Target, a bacterial RNA methyltransferase (possibly a single domain): MAYDEGLSFRVEEILADTSAFIAKKMFGGIGYLFRGNMTCGVIQNALIVRLSQQDYQTALQKPNTRKFEMTGKEMRGWLLVDPDGTSDDNDLKNWINSALQFSATLPPK

Starting binder, a nanobody: QVQLQESGGGLVQAGGSLRLSCAASGRTSSIDAMGWFRQAPGKEREFVTAINRRGRVLNYADSVKGRFTISRDNAKNTAYLQMNSLKPEDTAVYYCAGLVVRDGNFGDYREYWGQGTQVTVSS

In silico complex, binder last:
């Protein structure tokens, strides 16, 4: 088990209330795709969300957030939220809604 | 286009060691992360470990922490999985995977998979 299944369960419950998503197991985590675009997911014990560049810059100033780096450099727009930032159900919902808002602006794949 | 070829599998006694290799060919300069997955009979494929382009380990599955080590040789476009203190529970087909992230955008990525190599750990 390379990721927090309790967190992924909570994310899936939120996504089931809004729209159909495809779950895909990935490198060390699980991703949730909307119309072929990865929107959010869980890596280890952190939530990963994809945000607009403006929301990303703002979110990095919040506690319990950190940059996501896949290639050894910053993956701009991709934010990790550590467990203290997702323990509250409303905080988790707010992060997921922000990711959904951005994902809705992307062309389907 | 990226092709991945695993090697180094085989039969080993419990407590033994094996080293798996995954050689990448094709457009290998674009590979952002390489990793290992495994599938035991009757089970779903599970993540083992991954390493990024700069050599930072992204994660290890809990069941292999302290026993397995991933490394990467970018000059050879090869990832390695050193498996120590092997247990019968490690018996599986081990698959190499590569991740290519287009233009630094994680939402636009491709996954490439090898054909797998059998590892069998006898008690």
């Amino acid at each position: 088990m390379a990721y927090d299944e309790g967190l992924s369960f909570r994310v899936e419950e939120i996504l089931a209330d809004t729209s159909a998503f495809i779950a895909k197991k990935m490198f060390g985590g699980i991703g949730y795709l909307f119309r072929g675009n990865m929107t959010c997911g869980v890596i280890q014990n952190a939530l990963i969300v994809r945000l607009s560049q403006q929301d990303y810059q703002t979110a990095l100033q919040k506690p319990n957030t950190r940059k996501f780096e896949m290639t050894g450099k910053e993956m701009r727009g991709w934010l990790l939220v550590d467990p203290d930032g997702t323990s509250d159900d409303n905080d988790l919902k707010n992060w997921i809604n922000s990711a959904l808002q951005f994902s809705a602006t992307l062309p389907p794949k | 286009q990226v092709q991945l070829q695993e090697s180094g599998g085989g039969l080993v006694q419990a407590g033994g060691s094996l080293r798996l290799s995954c050689a990448a060919s094709g457009r290998t300069s674009s590979i952002d992360a390489m990793g290992w997955f495994r599938q035991a009979p009757g089970k779903e494929r599970e993540f083992v470990t991954a390493i990024n382009r700069r050599g930072r380990v992204l994660n290890y599955a809990d069941s292999v922490k302290g026993r397995f080590t991933i490394s990467r040789d970018n000059a050879k476009n090869t990832a390695y999985l050193q498996m120590n203190s092997l247990k019968p529970e490690d018996t599986a087909v081990y698959y190499c995977a590569g991740l290519v992230v287009r233009d630094g955008n994680f939402g636009d990525y491709r996954e490439y998979w090898g054909q797998g190599t059998q590892v069998t750990v006898s008690s």

In the starting complex, the target's Phe27 lay against the binder's Ala33, Phe37, Phe47, Ala50, Ala97 and Leu99. The binder's CDR2 reached target Gln44, Met70 and Gly72, while its CDR3 covered a hydrophobic patch formed by target Met38, Phe68, Met70, Met75 and Trp78, near Arg50 and Lys109. Residues are numbered sequentially along each chain, not by an antibody scheme.

All structures and binding effects described here were computed, and none was measured. Each mutant was built on and compared with the parent sequence, the best design up to that point.

## Mutant 1: position 32

Tryptophan in place of Asp32 in CDR1 was predicted to be strongly deleterious. The aspartate had rested against target Thr71. The mutant could not be placed reliably on the target, so a lack of room for the bulky ring is only a guess.

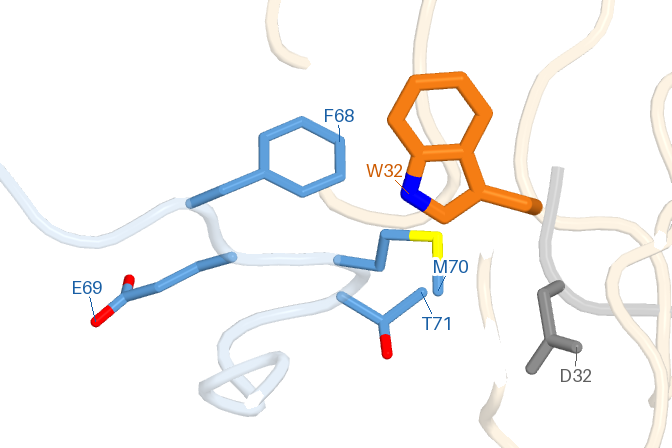
Tryptophan in place of Asp32 near target Phe68, Glu69, Met70 and Thr71, with the old side chain gray, the new one orange and target residues blue. Only one of the repeated predictions is pictured each time, with dashes for its possible hydrogen bonds; the text counts only contacts that most of the models share.

## Mutant 2: position 106

Serine in place of Phe106 in CDR3 was predicted to be neutral. The ring had contacted target Met38, Phe68, Met70 and Trp78, whereas serine met Lys109. A new salt bridge between binder Arg54 and target Glu69 may have offset the lost packing.

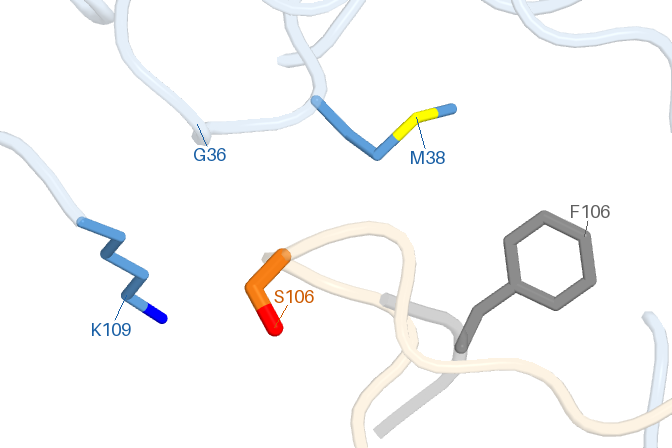
Serine in place of Phe106 near target Gly36, Met38 and Lys109, with the old binder overlaid on the new pose.

## Mutant 3: position 108

Glutamine in place of Asp108 in CDR3 gave a poorer predicted binder. The aspartate had only grazed target Lys109, and the mutant's placement was uncertain. Removing a negative charge near that lysine may have been costly.

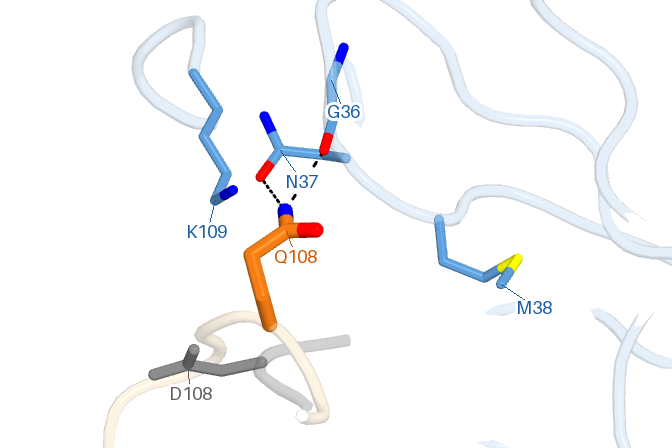
Glutamine in place of Asp108 near target Gly36, Asn37, Met38 and Lys109.

## Mutant 4: positions 98 and 106

With leucine in place of both Gly98 and Phe106 in CDR3, predicted binding hardly changed. Position 98 still only brushed target Phe27. Leu106 covered much the same hydrophobic patch as phenylalanine, exchanging target Met70 for Met75.

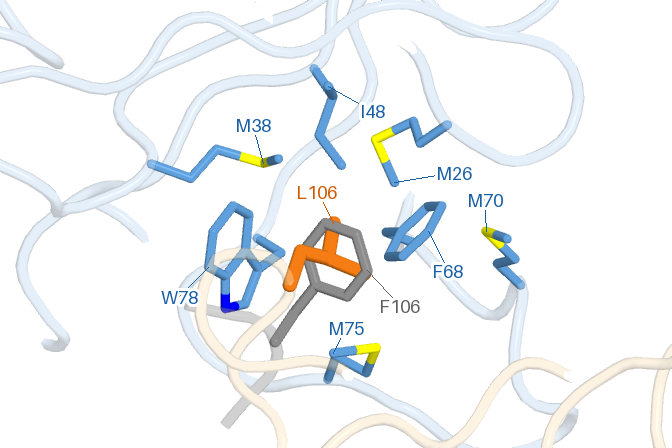
Leucine in place of Phe106 near target Met38, Phe68, Met70, Met75 and Trp78.

## Mutant 5: positions 54 and 99

For phenylalanine in place of Arg54 in CDR2 and isoleucine in place of Leu99 in CDR3, the predicted effect was negative. Arg54 had hydrogen-bonded to the backbone of target Gly72, which a phenyl ring cannot do, and Leu99 had touched target Phe27 and Met70. No dependable complex emerged, and either mutation could have been responsible.

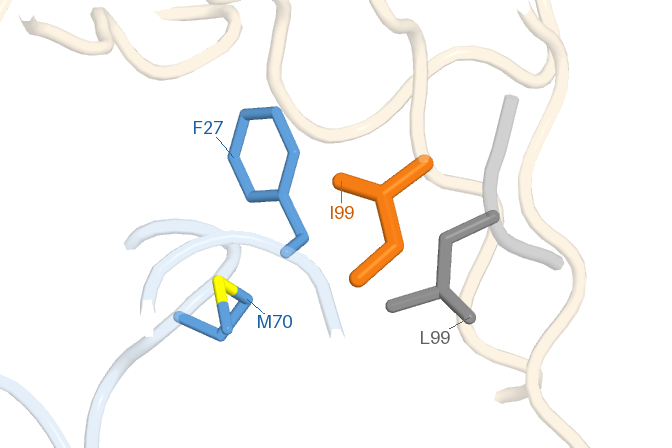
Isoleucine in place of Leu99 near target Phe27 and Met70.

## Mutant 6: position 106

Proline in place of Phe106 was predicted to be beneficial, and this mutant became the parent sequence. Proline retained target Phe68 and Trp78 and added Met75, giving up Met38 and Met70. Binder Asn52, Asn59 and Asp62 gained hydrogen bonds to the backbone of target Glu69, Gly28 and Met1, respectively. Since serine had matched phenylalanine, bulk seemed dispensable, and proline may have helped by stiffening the loop.

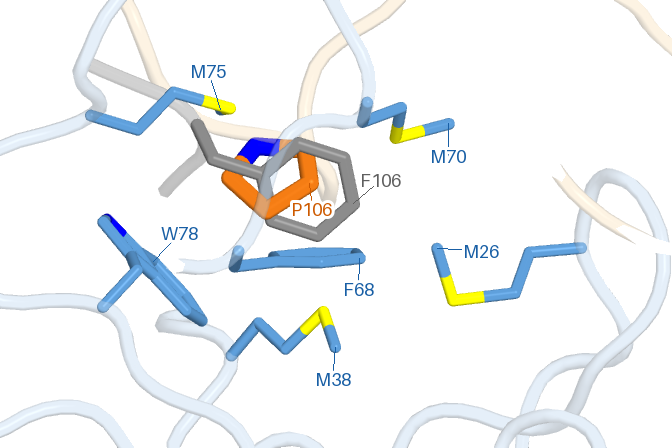
Proline in place of Phe106 near target Met38, Phe68, Met70, Met75 and Trp78.

## Mutant 7: position 104

Aspartate in place of Gly104 in CDR3 had a large negative predicted effect. Glycine had skimmed target Met75 and Trp78, while aspartate found no stable partner. CDR3 gained salt bridges to target Lys73 and Lys109, but binder Asn52 and Arg56 lost their bonds to target Glu69. This parent's loop may have depended on glycine's flexibility.

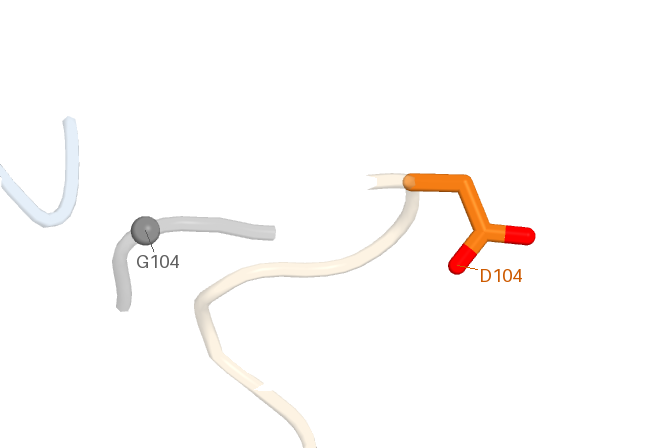
Aspartate in place of Gly104, with the old binder overlaid on the new pose and no target residue close enough to draw.

## Mutant 8: position 54

The mutant with aspartate in place of Arg54 was a poorer predicted binder. The shorter side chain hardly reached target Gly72 and lost arginine's hydrogen bond to its backbone. Binder Asn52 also came away from target Thr71 and Gly72.

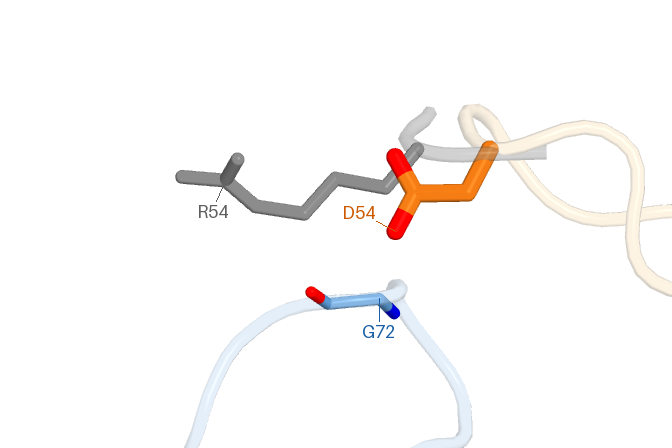
Aspartate in place of Arg54 near target Gly72.

## Mutant 9: position 54

Glutamate in place of Arg54 was predicted to be strongly deleterious. It too lost the bond to target Gly72, and only grazed Lys73, while binder Asn52 and Asn59 lost hydrogen bonds to the target backbone. Both acids thus pointed to a need for arginine's long, positive, hydrogen-donating side chain.

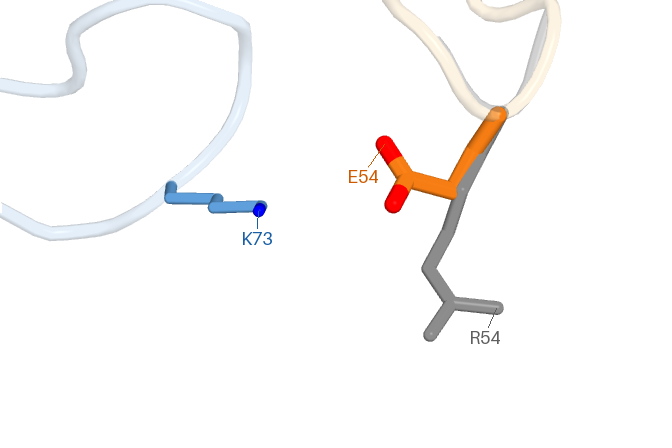
Glutamate in place of Arg54 near target Lys73, with the old binder overlaid on the new pose.

## Mutant 10: position 106

With aspartate in place of Pro106, the predicted effect was negative. Packing against target Phe68, Met75 and Trp78 gave way to a backbone hydrogen bond with Arg50. The binder shifted, and its Asn52 and Arg56 lost their bonds to target Glu69. A charge probably suited the hydrophobic patch poorly, and proline's rigidity was gone.

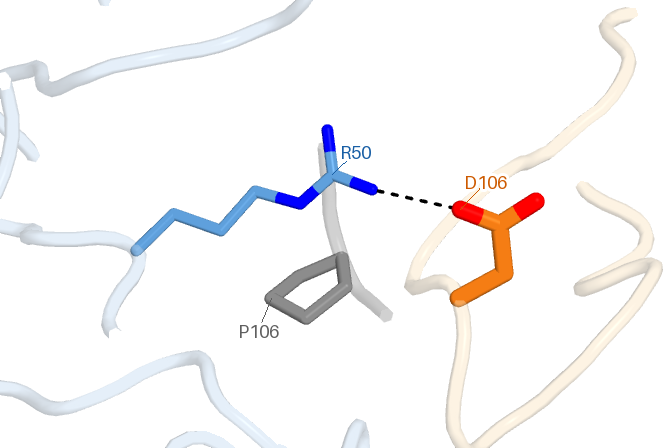
Aspartate in place of Pro106 near target Arg50, with the old binder overlaid on the new pose.

## Mutant 11: position 105

Aspartate in place of Asn105 in CDR3 gave a better predicted binder, which became the parent sequence. Asparagine had made only glancing contacts in the previous parent. Aspartate formed a salt bridge with target Lys109, hydrogen-bonded to the Met38 backbone and packed against Met38 and Trp78. Binder Asp108 also paired with Lys109, and the backbone of binder Gly104 bonded to Trp78. Adding charge without changing size apparently anchored the loop.

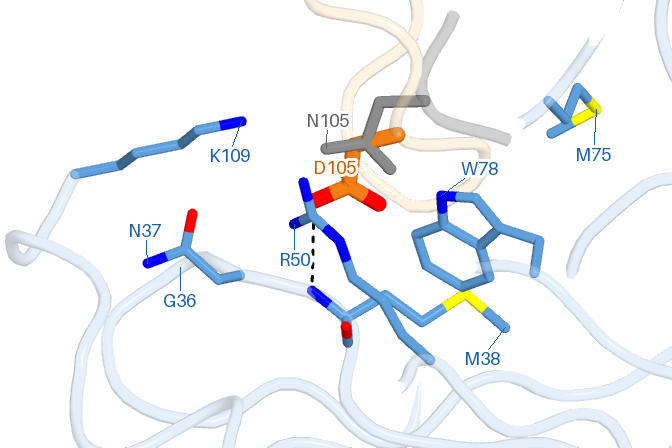
Aspartate in place of Asn105 near target Met38, Arg50, Met75, Trp78 and Lys109.

## Mutant 12: position 104

On the new parent sequence, aspartate in place of Gly104 was predicted to be neutral. The hydrogen bond to target Trp78 came from the binder's backbone and survived. Asp105 may have steadied the loop enough to tolerate a previously costly mutation.

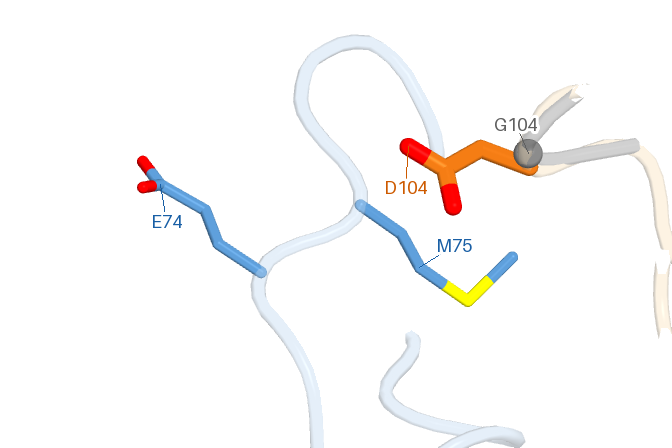
Aspartate in place of Gly104 near target Glu74 and Met75.

## Mutant 13: positions 56 and 58

For glutamate in place of Arg56 and isoleucine in place of Leu58, both in CDR2, the predicted effect was positive, and the pair was carried forward. Arg56 had formed a salt bridge with target Glu69, whereas Glu56 merely brushed Gly72. Binder Arg54 took over that bridge, and binder Asn52 and Arg53 settled against Gly72. Ile58 kept leucine's contact with target Met70. The loop may have fitted better overall, but neither mutation was tested alone.

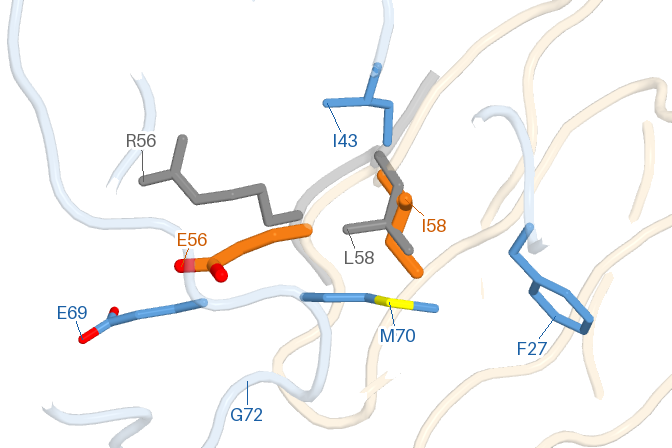
Glutamate in place of Arg56 and isoleucine in place of Leu58 near target Phe27, Ile43, Glu69, Met70 and Gly72.

## Mutant 14: position 104

Aspartate in place of Gly104 left predicted binding about the same on this parent sequence too. The backbone bond to target Trp78 persisted, and the side chain added no contact.

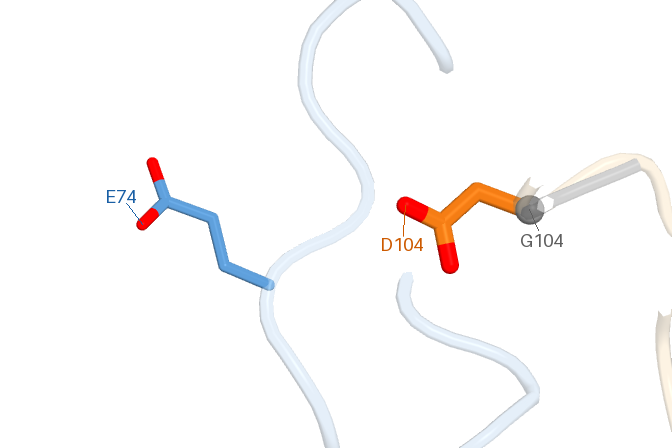
Aspartate in place of Gly104 near target Glu74.

## Mutant 15: positions 104 and 105

Alanine in place of Gly104 with glutamate in place of Asp105 made a much poorer predicted binder. Ala104 lost the bond to target Trp78. Glu105 lost aspartate's contacts with target Met38, Trp78 and Lys109, only skimming target Arg50 and Leu106, and the binder moved. Glutamate may have been too long, although alanine could also have contributed.

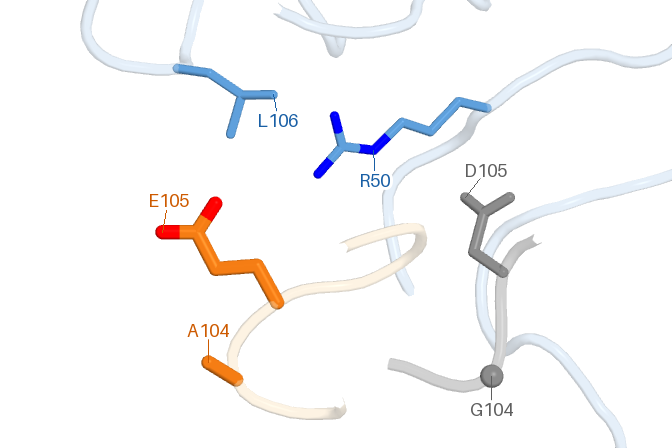
Alanine in place of Gly104 and glutamate in place of Asp105 near target Arg50 and Leu106, with the old binder overlaid on the new pose.

## Mutant 16: positions 106 and 109

Leucine in place of Pro106 with phenylalanine in place of Tyr109, both in CDR3, was predicted to be strongly deleterious. Leucine still packed into the hydrophobic patch but lacked proline's rigidity. Phenylalanine stayed against target Lys24 but, having no hydroxyl, lost tyrosine's hydrogen bond to the Lys25 backbone. Binder Phe47 also left target Phe27, and binder Arg54 left Glu69. The two mutations' effects could not be separated.

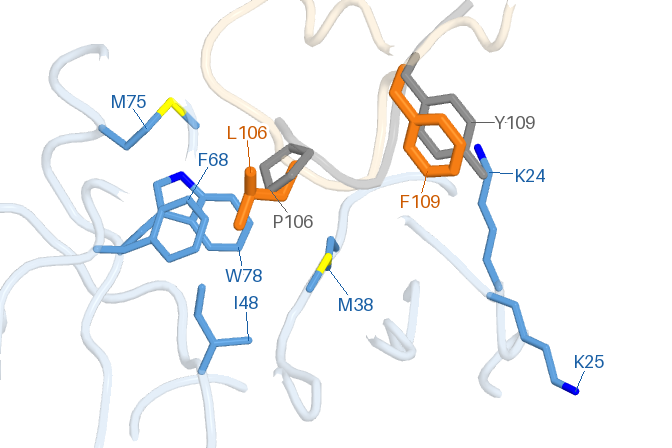
Leucine in place of Pro106 and phenylalanine in place of Tyr109 near target Lys24, Lys25, Met38, Phe68, Met75 and Trp78.

## Mutant 17: position 55

Asparagine in place of Gly55 in CDR2 had a neutral predicted effect. Neither residue made lasting contact with the target.

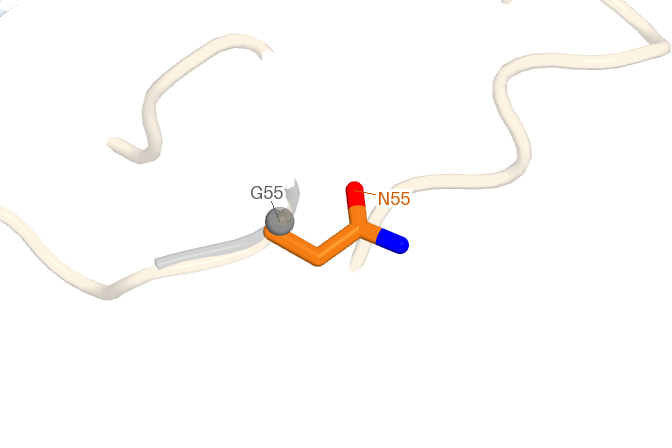
Asparagine in place of Gly55, with no target residue close enough to draw.

## Mutant 18: position 33

Serine in place of Ala33 in CDR1 was predicted to be deleterious. It kept alanine's contact with target Phe27 and added a hydrogen bond to the Met70 backbone. Burying a hydroxyl beside the aromatic ring may have cost more than that bond returned. Binder Glu56 also came close to the like charge of target Glu69.

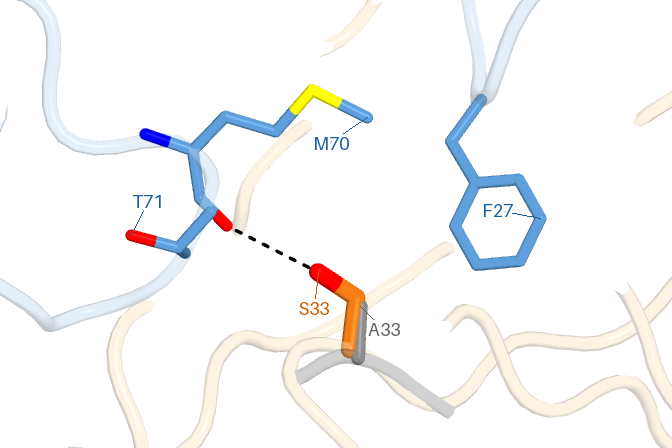
Serine in place of Ala33 near target Phe27, Met70 and Thr71.

## What the predictions favor

Mutant 13 was the best design overall, a far better predicted binder than the starting nanobody, with a confidently modelled interface. It carried glutamate in place of Arg56, isoleucine in place of Leu58, aspartate in place of Asn105 and proline in place of Phe106.

Its sequence: QVQLQESGGGLVQAGGSLRLSCAASGRTSSIDAMGWFRQAPGKEREFVTAINRRGEVINYADSVKGRFTISRDNAKNTAYLQMNSLKPEDTAVYYCAGLVVRDGDPGDYREYWGQGTQVTVSS

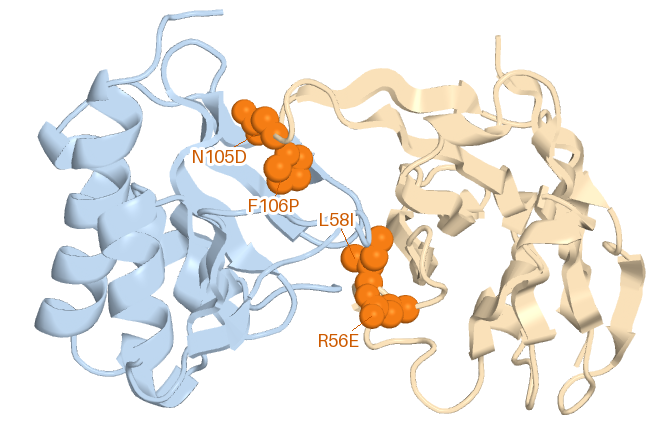
The final complex, with the target pale blue, the binder pale orange and side chains that differ from the start as orange spheres.

The predictions favor a nonpolar pocket around target Phe27, lined by binder Ala33, Phe37, Phe47, Ala50, Ala97 and Leu99. In CDR2, they favor arginine at 54 to engage target Glu69 and Gly72, and the pairing of Glu56 with Ile58, the latter against target Met70. In CDR3, they favor proline at 106 against target Met38, Met75 and Trp78, and aspartates at 105 and 108 facing target Lys109. Binder Tyr109, bonded to the backbone of target Lys25, appears worth keeping, though it was never changed alone.

They disfavor tryptophan at binder position 32, serine at 33, acids at 54, aspartate at 106, glutamine at 108 and the combination of Ala104 with Glu105. Position 55 accepted asparagine, while position 104 accepted aspartate only in parents carrying Asp105, so a mutation's predicted effect is best judged in the sequence that will carry it.